User: A binder for acylphosphatase, a small bacterial enzyme, faces a mixed surface: bulky aromatic side chains, a positive patch, and acidic groups close by. One binder has to give the rings something to pack on and still put the right charge in each place. Here are the sequences.
Target: MKRITLVITGLVQGVNFRWRAQEEAEKLGLAGYVRNMPDGTVELVAEGAEDQLNALKEWCCRGPRHANVDRCEEKWVRIDEKSFDSFDIRY
Starting binder: SNFSIAEIMDVLSDFDAERLEALMVLARQMGLSVVELVKLYLASSGKAQRAMRRRIKAIVRRLRKERGLPNNQ

Computed backbone of the complex, before any changes:
């Protein structure tokens, strides 16, 4: 089991990113969170199977219709235990 | 139920014009102001929040159908 952390830079806040990301994560059976950061980026943390995590990453790095993703940074960690039981928006 | 204006605005930042219209419709159906509905949303569990988002999505689909617009998938 793995955890991915994504930091997404660009025109990514105020464009329905968090709602769409949650929908995608739920479709993929992933748990974690997504939030807007004070520096204008979006942070996403997800845990699950590597194939599903890669699919979520690919979606996030493209961005939803009105977003413009300039940069998508990823960090991977192997984990033994889940930290989340659902995928939530953090405000 | 004390939420800051920043927290309320953060929730609303997820709403494009179409979803904001649907949010207003949902608030009216529930007898709440938009601010009261956002506070209820913030106070809700993740499961309840997801259910509320599904209701908003359904309202968007209904409004599009009434206006002859395609549904976005």
């Amino acid at each position: 089991m793995k955890r991915i952390t994504l930091v997404i830079t660009g025109l990514v806040q105020g464009v329905n990113f968090r709602w769409r990301a949650q929908e995608e994560a739920e479709k993929l059976g992933l748990a974690g969170y997504v939030r807007n950061m004070p520096d204008g980026t979006v942070e996403l943390v997800a845990e699950g199977a590597e194939d599903q995590l890669n699919a979520l990453k690919e979606w996030c790095c493209r961005g939803p219709r009105h977003a413009n993703v300039d940069r998508c940074e990823e960090k991977w960690v192997r984990i033994d235990e889940k930290s989340f039981d659902s995928f939530d928006i953090r405000y | 139920s004390n939420f800051s204006i920043a927290e309320i605005m953060d929730v609303l930042s997820d709403f494009d014009a179409e979803r904001l219209e649907a949010l207003m419709v949902l608030a009216r159906q529930m007898g709440l102001s938009v601010v009261e509905l956002v506070k209820l949303y913030l106070a809700s569990s993740g499961k309840a929040q997801r259910a509320m988002r599904r209701r908003i999505k359904a309202i968007v689909r209904r409004l599009r159908k009434e206006r002859g617009l395609p549904n976005n998938q």
How does the binder meet that surface?

Reply: With four helices. Everything here, shapes and outcomes alike, is a structure prediction model's opinion of the interface, not a laboratory measurement. In the modelled complex, the binder's D10 and D14 pair with the target's R18. Binder F15, R19, R53 and I56 pack on target W19, while V11, Y41 and L42 pack on target Y91. Binder R50 forms salt bridges with target E26 and D88, and K57 forms one with target E23.

User: Take F15N+G46Q+R53K first. What happens?

Reply: Computed binding goes down sharply. In the working design, F15 packs on target W19, R53 packs there too and hydrogen-bonds to target Q22, and G46 only grazes target D88. The model settles on no trustworthy placement for the mutant, so its new contacts are unknown. Polar N15 probably suits the tryptophan less well than phenylalanine, but three changes came together and none can be singled out.

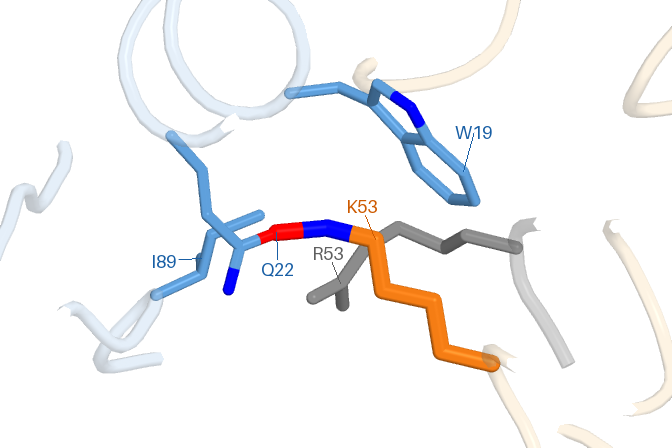
R53K on the binder, old side chain gray and new one orange, beside target W19, Q22 and I89 in blue. These views use one predicted model apiece and draw its polar contacts as dashes; some don't hold up in repeat predictions, and the text doesn't count them.

User: And R53M alone?

Reply: This mutant is a poorer predicted binder, and the working design stays. R53 both packs on target W19 and hydrogen-bonds to target Q22. Methionine can still pack, but its side chain is uncharged and a poor hydrogen-bonding partner, which may be the cost. The mutant's own pose is too uncertain to check.

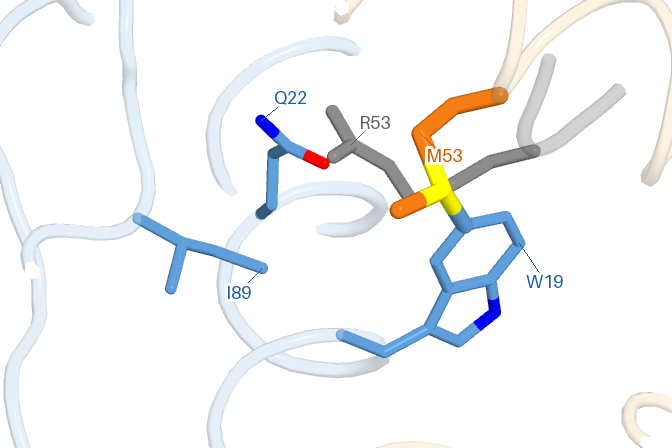
R53M on the binder, near target W19, Q22 and I89.

User: What about D14W+L42I+R53Y?

Reply: The combination is expected to hurt binding badly. D14 has a salt bridge with target R18 and a hydrogen bond to target Y91, and tryptophan has no negative charge to offer that arginine. L42 packs on target Y91, and R53 has the contacts already described. No reliable arrangement emerges for the mutant, and the blame can't be divided among the three changes.

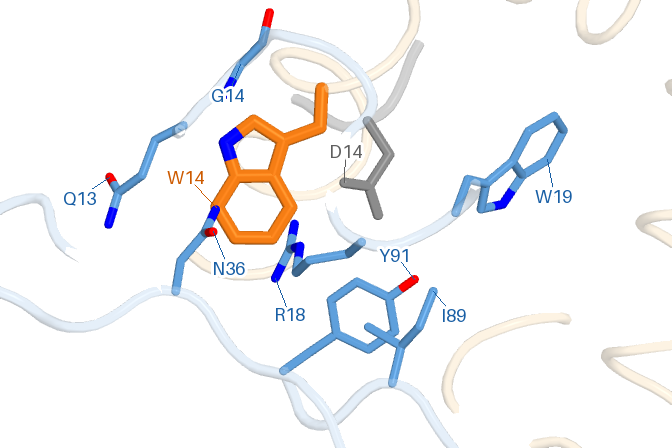
D14W laid onto the earlier design's pose, with target R18, W19, N36, I89 and Y91 among the residues drawn.

User: Try D10Q+Y41H+I56A.

Reply: Computed binding again falls a long way. D10 forms a salt bridge with target R18, and its backbone hydrogen-bonds to the same residue. Y41 packs on and hydrogen-bonds to target Y91, and I56 packs on target W19. Glutamine is neutral, so the salt bridge can't survive, a likely part of the loss. How much the other two changes add is unknown, as the model can't place the interface with confidence.

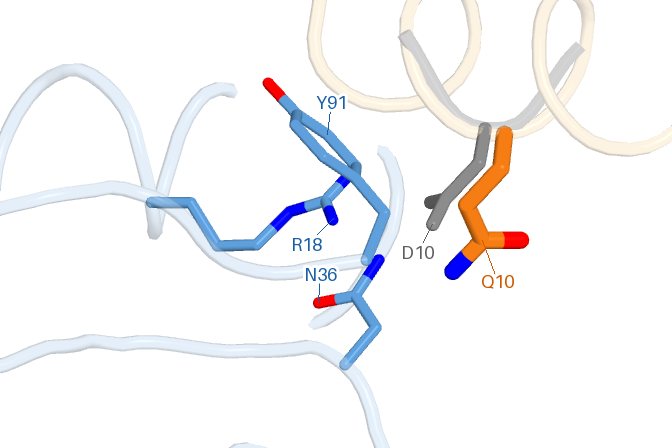
D10Q on the binder, near target R18, N36 and Y91.

User: Now a charge reversal, R50E.

Reply: It is expected to hurt. R50 bridges two acidic target residues, E26 and D88. A glutamate there would probably repel both, and this single change isolates the effect. The mutant's contacts themselves remain unresolved.

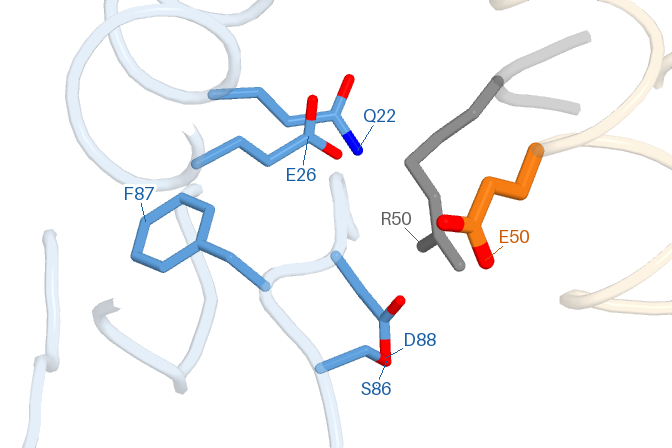
R50E on the binder, near target Q22, E26, S86, F87 and D88.

User: S13D+D14V+R19S moves a negative charge by one position. Does that work?

Reply: No, the mutant is a poorer predicted binder, though this time its pose is clear. D13 takes up a salt bridge with target R18 and hydrogen-bonds to the backbone of target G14. V14 gives up D14's salt bridge with R18 and packs on target I89 and Y91 instead. S19 still touches target W19 but loses target N16, and binder I56 loses its packing on W19. The new contacts apparently don't make up for the old ones, but the contacts alone don't show which change matters most.

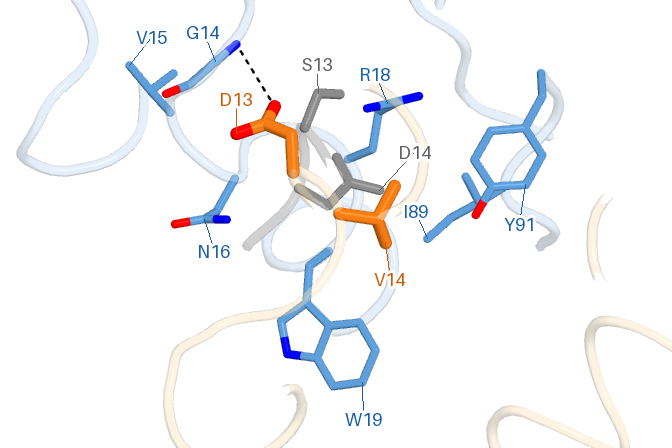
S13D and D14V on the binder, near target G14, N16, R18, I89 and Y91.

User: What does R19N do?

Reply: It lowers computed binding. R19 packs on target N16 and W19. Asparagine is shorter and uncharged, so it probably covers less of the tryptophan, though the model gives no dependable view of the new contacts.

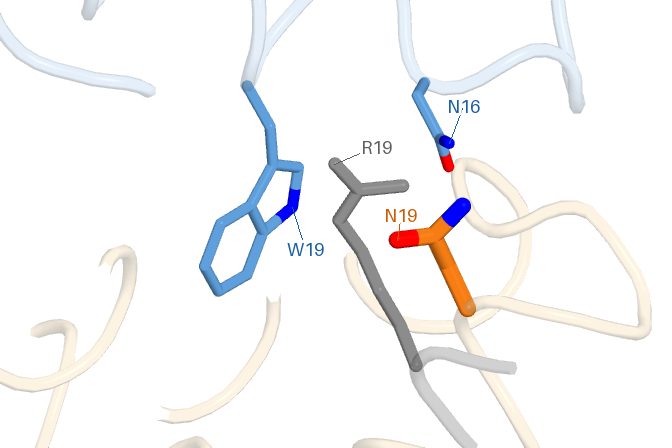
R19N on the binder, near target N16 and W19.

User: And R19K, at the same position?

Reply: Computed binding goes up, so K19 is carried into the working design. Lysine keeps its packing on target W19 and gives up the contact with target N16. It also keeps the length and positive charge that asparagine lacks, which may be why the two changes differ. Why lysine should beat arginine, the contacts don't say.

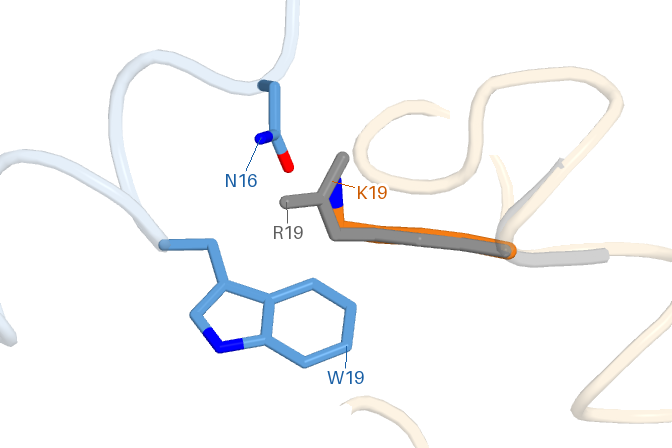
R19K on the binder, near target N16 and W19.

User: With K19 in place, what does G46E add?

Reply: Almost nothing: computed binding is about level, and the working design keeps G46. Glycine barely reaches target D88. E46 gains a salt bridge with target R90 but also sits close to D88, which has the same charge. Attraction and repulsion may roughly cancel.

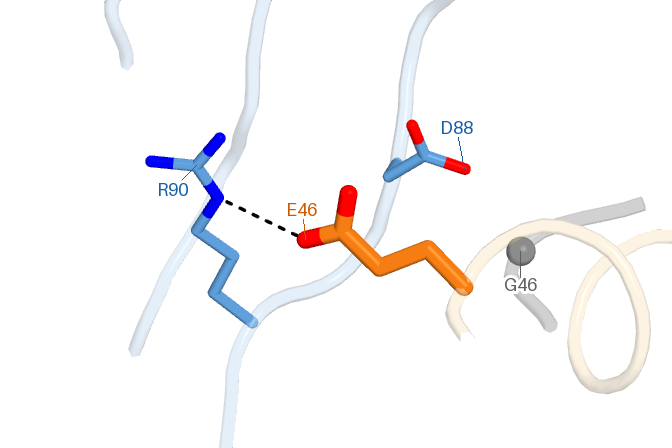
G46E on the binder, near target D88 and R90.

User: Next, S13T+D14T+F15R.

Reply: This mutant is a far poorer predicted binder. The working design has S13 hydrogen-bonding to target R18, D14 in a salt bridge with R18, and F15 packing on target W19. The changes remove a negative charge facing R18 and add a positive one nearby, which plausibly weakens the match. No pose is firm enough to separate the three.

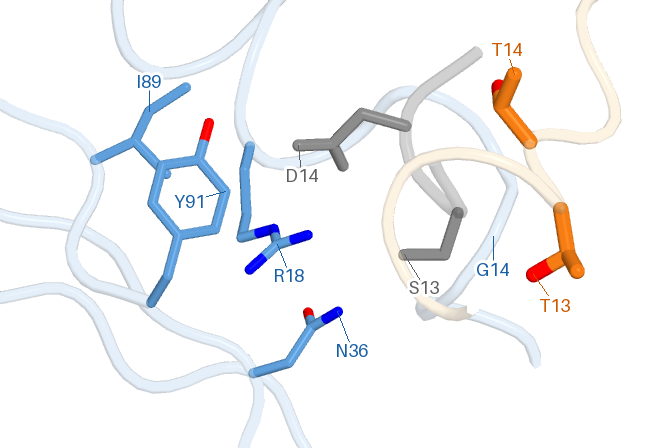
D14T and S13T laid onto the earlier design's pose, near target G14, R18, N36, I89 and Y91.

User: How about K19S+R53L+R54H?

Reply: It is expected to hurt. S19 trades packing on target W19 for a hydrogen bond to target N16. L53 still packs on W19 but loses target I89 and the hydrogen bond to target Q22, while position 54 stays at the edge of target E26 either way. Elsewhere, F15 loses W19 and R50 loses its hydrogen bond to target S86. Less cover on the tryptophan may be part of the reason, but the changes aren't isolated.

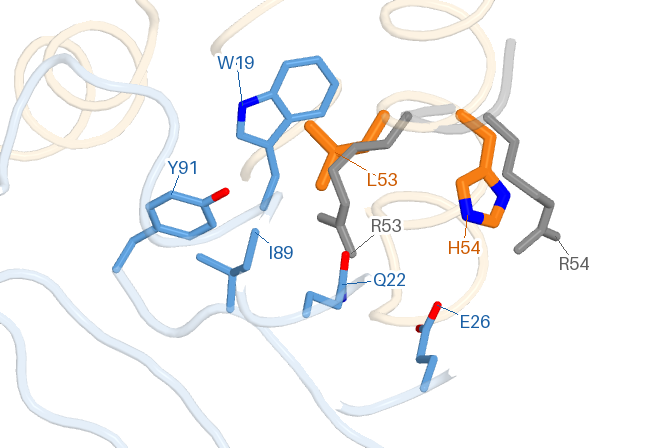
R53L and R54H on the binder, near target W19, Q22, E26, I89 and Y91.

User: F15M+G46E+K57Q brings E46 back with two other changes. What then?

Reply: Computed binding goes up by a large margin, and all three changes join the working design. M15 still packs on target W19, and E46 again pairs with target R90 close to D88. Q57 swaps a salt bridge with target E23 for a hydrogen bond and packing. D14 also gains contacts with target N16 and the backbone of target F17, though S13 loses its hydrogen bond to R18. G46E alone was neutral, so the gain probably needs F15M, K57Q or the combination; which one is unresolved.

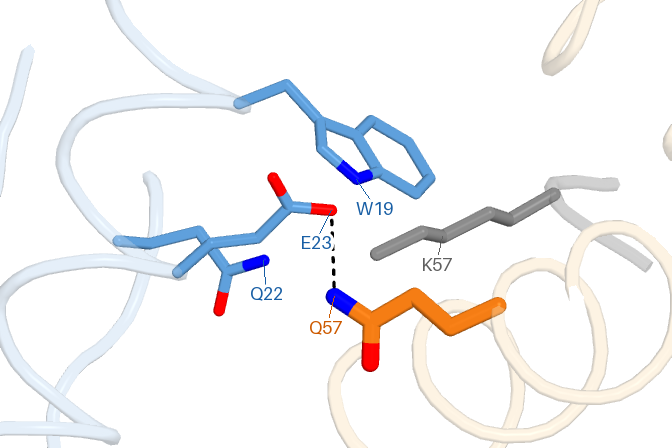
K57Q on the binder, near target W19, Q22 and E23.

User: From there, M15N+E46D+R50K?

Reply: Computed binding drops steeply. M15 packs on target W19, E46 pairs with target R90, and R50 holds target D88 and hydrogen-bonds to target S86. Both charge signs are kept, at positions 46 and 50, so the polar N15 is one plausible culprit. The model's uncertainty about the pose leaves that untested.

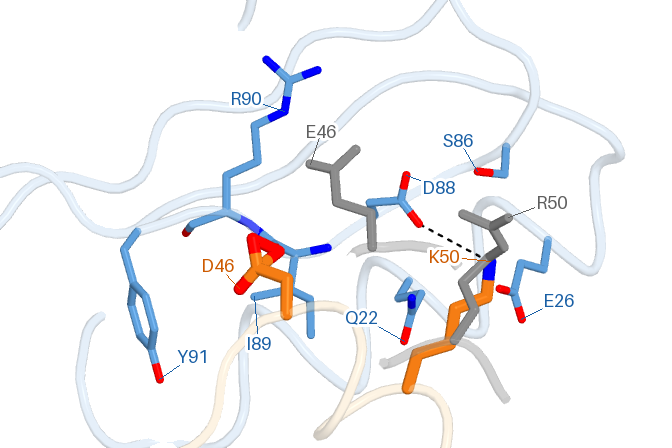
R50K and E46D on the binder, near target E26, S86, D88 and R90.

User: And S13A+Q49Y+R50L?

Reply: The result is a much poorer predicted binder. S13 and Q49 make only marginal contacts, whereas R50 has a salt bridge with target D88. Leucine can't replace that charge, which probably matters, but the three changes were made together and the new interface can't be read.

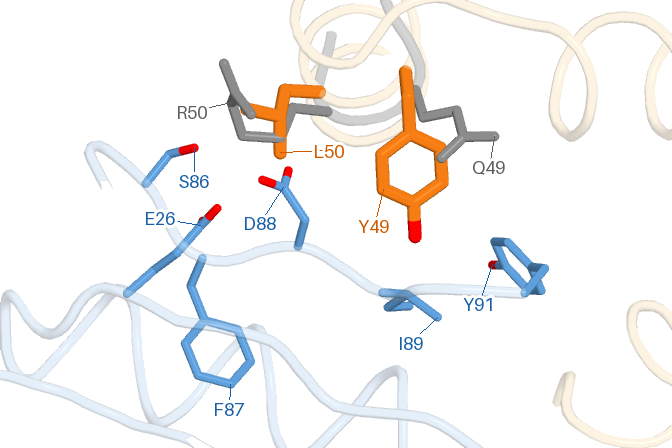
R50L and Q49Y laid onto the earlier design's pose, near target E26, S86, D88, I89 and Y91.

User: What if the change is D16N+R50S+R53F?

Reply: A large predicted loss follows. D16 packs on target N16, while R50 and R53 each form a salt bridge with target D88. Serine and phenylalanine remove both positive charges, a likely weakness. With no settled pose, the share due to each change stays open.

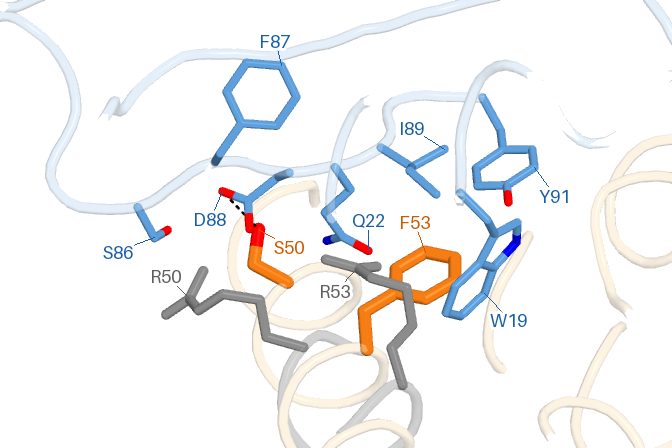
R53F and R50S on the binder, near target W19, S86, D88 and I89.

User: Then R53V by itself?

Reply: That single change is expected to hurt severely. R53 packs on target W19 and I89 and pairs with target D88. Valine is smaller and uncharged, so it can't keep the salt bridge and probably covers less of the ring. The mutant's contacts aren't resolved.

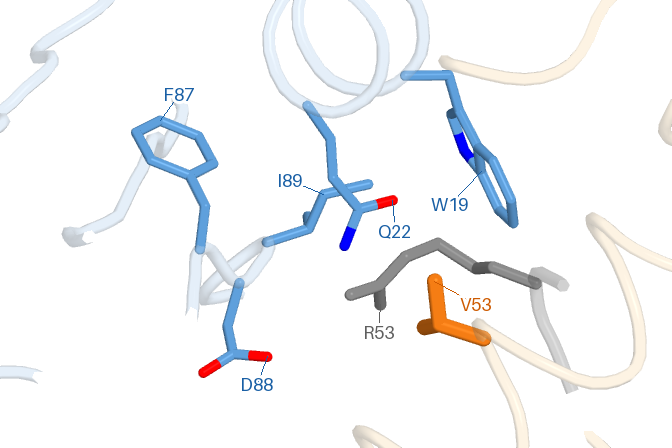
R53V on the binder, near target W19, Q22, D88 and I89.

User: D10L, also alone?

Reply: Computed binding collapses here too. D10 has a salt bridge with target R18 and a hydrogen bond to target N36. Leucine is greasy and neutral and can supply neither, the likeliest reason, although no credible pose shows what it does instead.

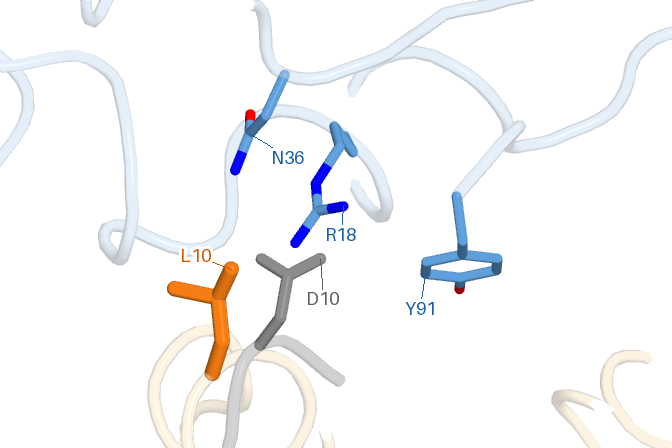
D10L laid onto the earlier design's pose, near target R18, N36 and Y91.

User: And S13A+K19Y+Y41R?

Reply: It is a far poorer predicted binder. K19 packs on target W19 and pairs with target E23, Y41 packs on and hydrogen-bonds to target Y91, and S13 contributes little. Tyrosine at 19 gives up the positive charge facing E23, a possible cost, but the model leaves the new arrangement unclear and the changes unseparated.

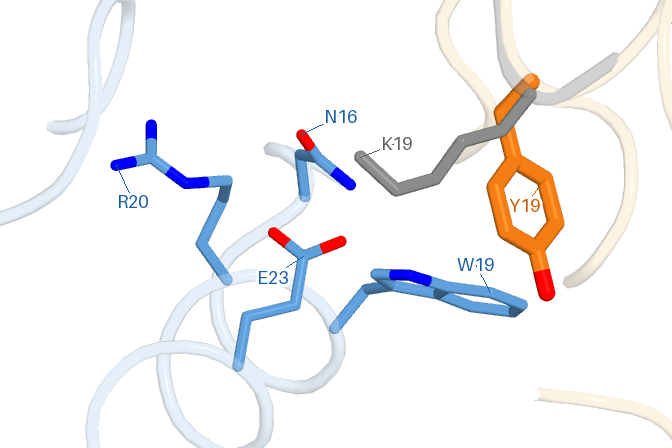
K19Y laid onto the earlier design's pose, near target N16, W19, R20 and E23.

User: Which design stands at the end?

Reply: The one carrying F15M, R19K, G46E and K57Q, predicted to be far better than the start.
Final binder: SNFSIAEIMDVLSDMDAEKLEALMVLARQMGLSVVELVKLYLASSEKAQRAMRRRIQAIVRRLRKERGLPNNQ

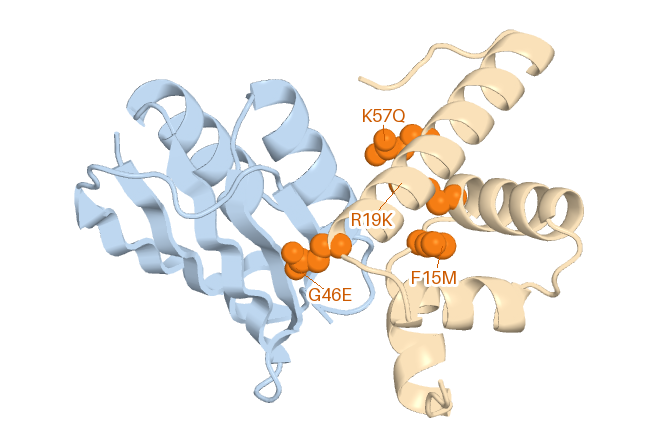
The whole final complex, target pale blue and binder pale orange, with the changed side chains as orange spheres.

User: So what does this target want from a binder?

Reply: The predictions favor matching charge around a well-covered tryptophan. Facing target R18, keep aspartate at binder 10: losing its charge through D10L alone is costly. Aspartate at 14 also looks valuable, though it was only ever changed in company.

Near target D88, keep arginine at 50 and 53. R50E, R53M and R53V each hurt alone, and every other replacement tried at either position came in a losing combination. Avoid negative charge at 50 and uncharged side chains at 53.

Over target W19, position 19 favors a long, positive side chain, with lysine ahead of arginine and asparagine behind both. Position 15 seems to want a greasy one: methionine sits in the best design, while asparagine and arginine appear only in losing mutants, never alone. Tyrosine at 41, against target Y91, is worth keeping on similarly shared evidence.

Glutamate at 46 is tolerated, and glutamine at 57 is promising but untested alone. Whether any of these designs really binds is still unknown.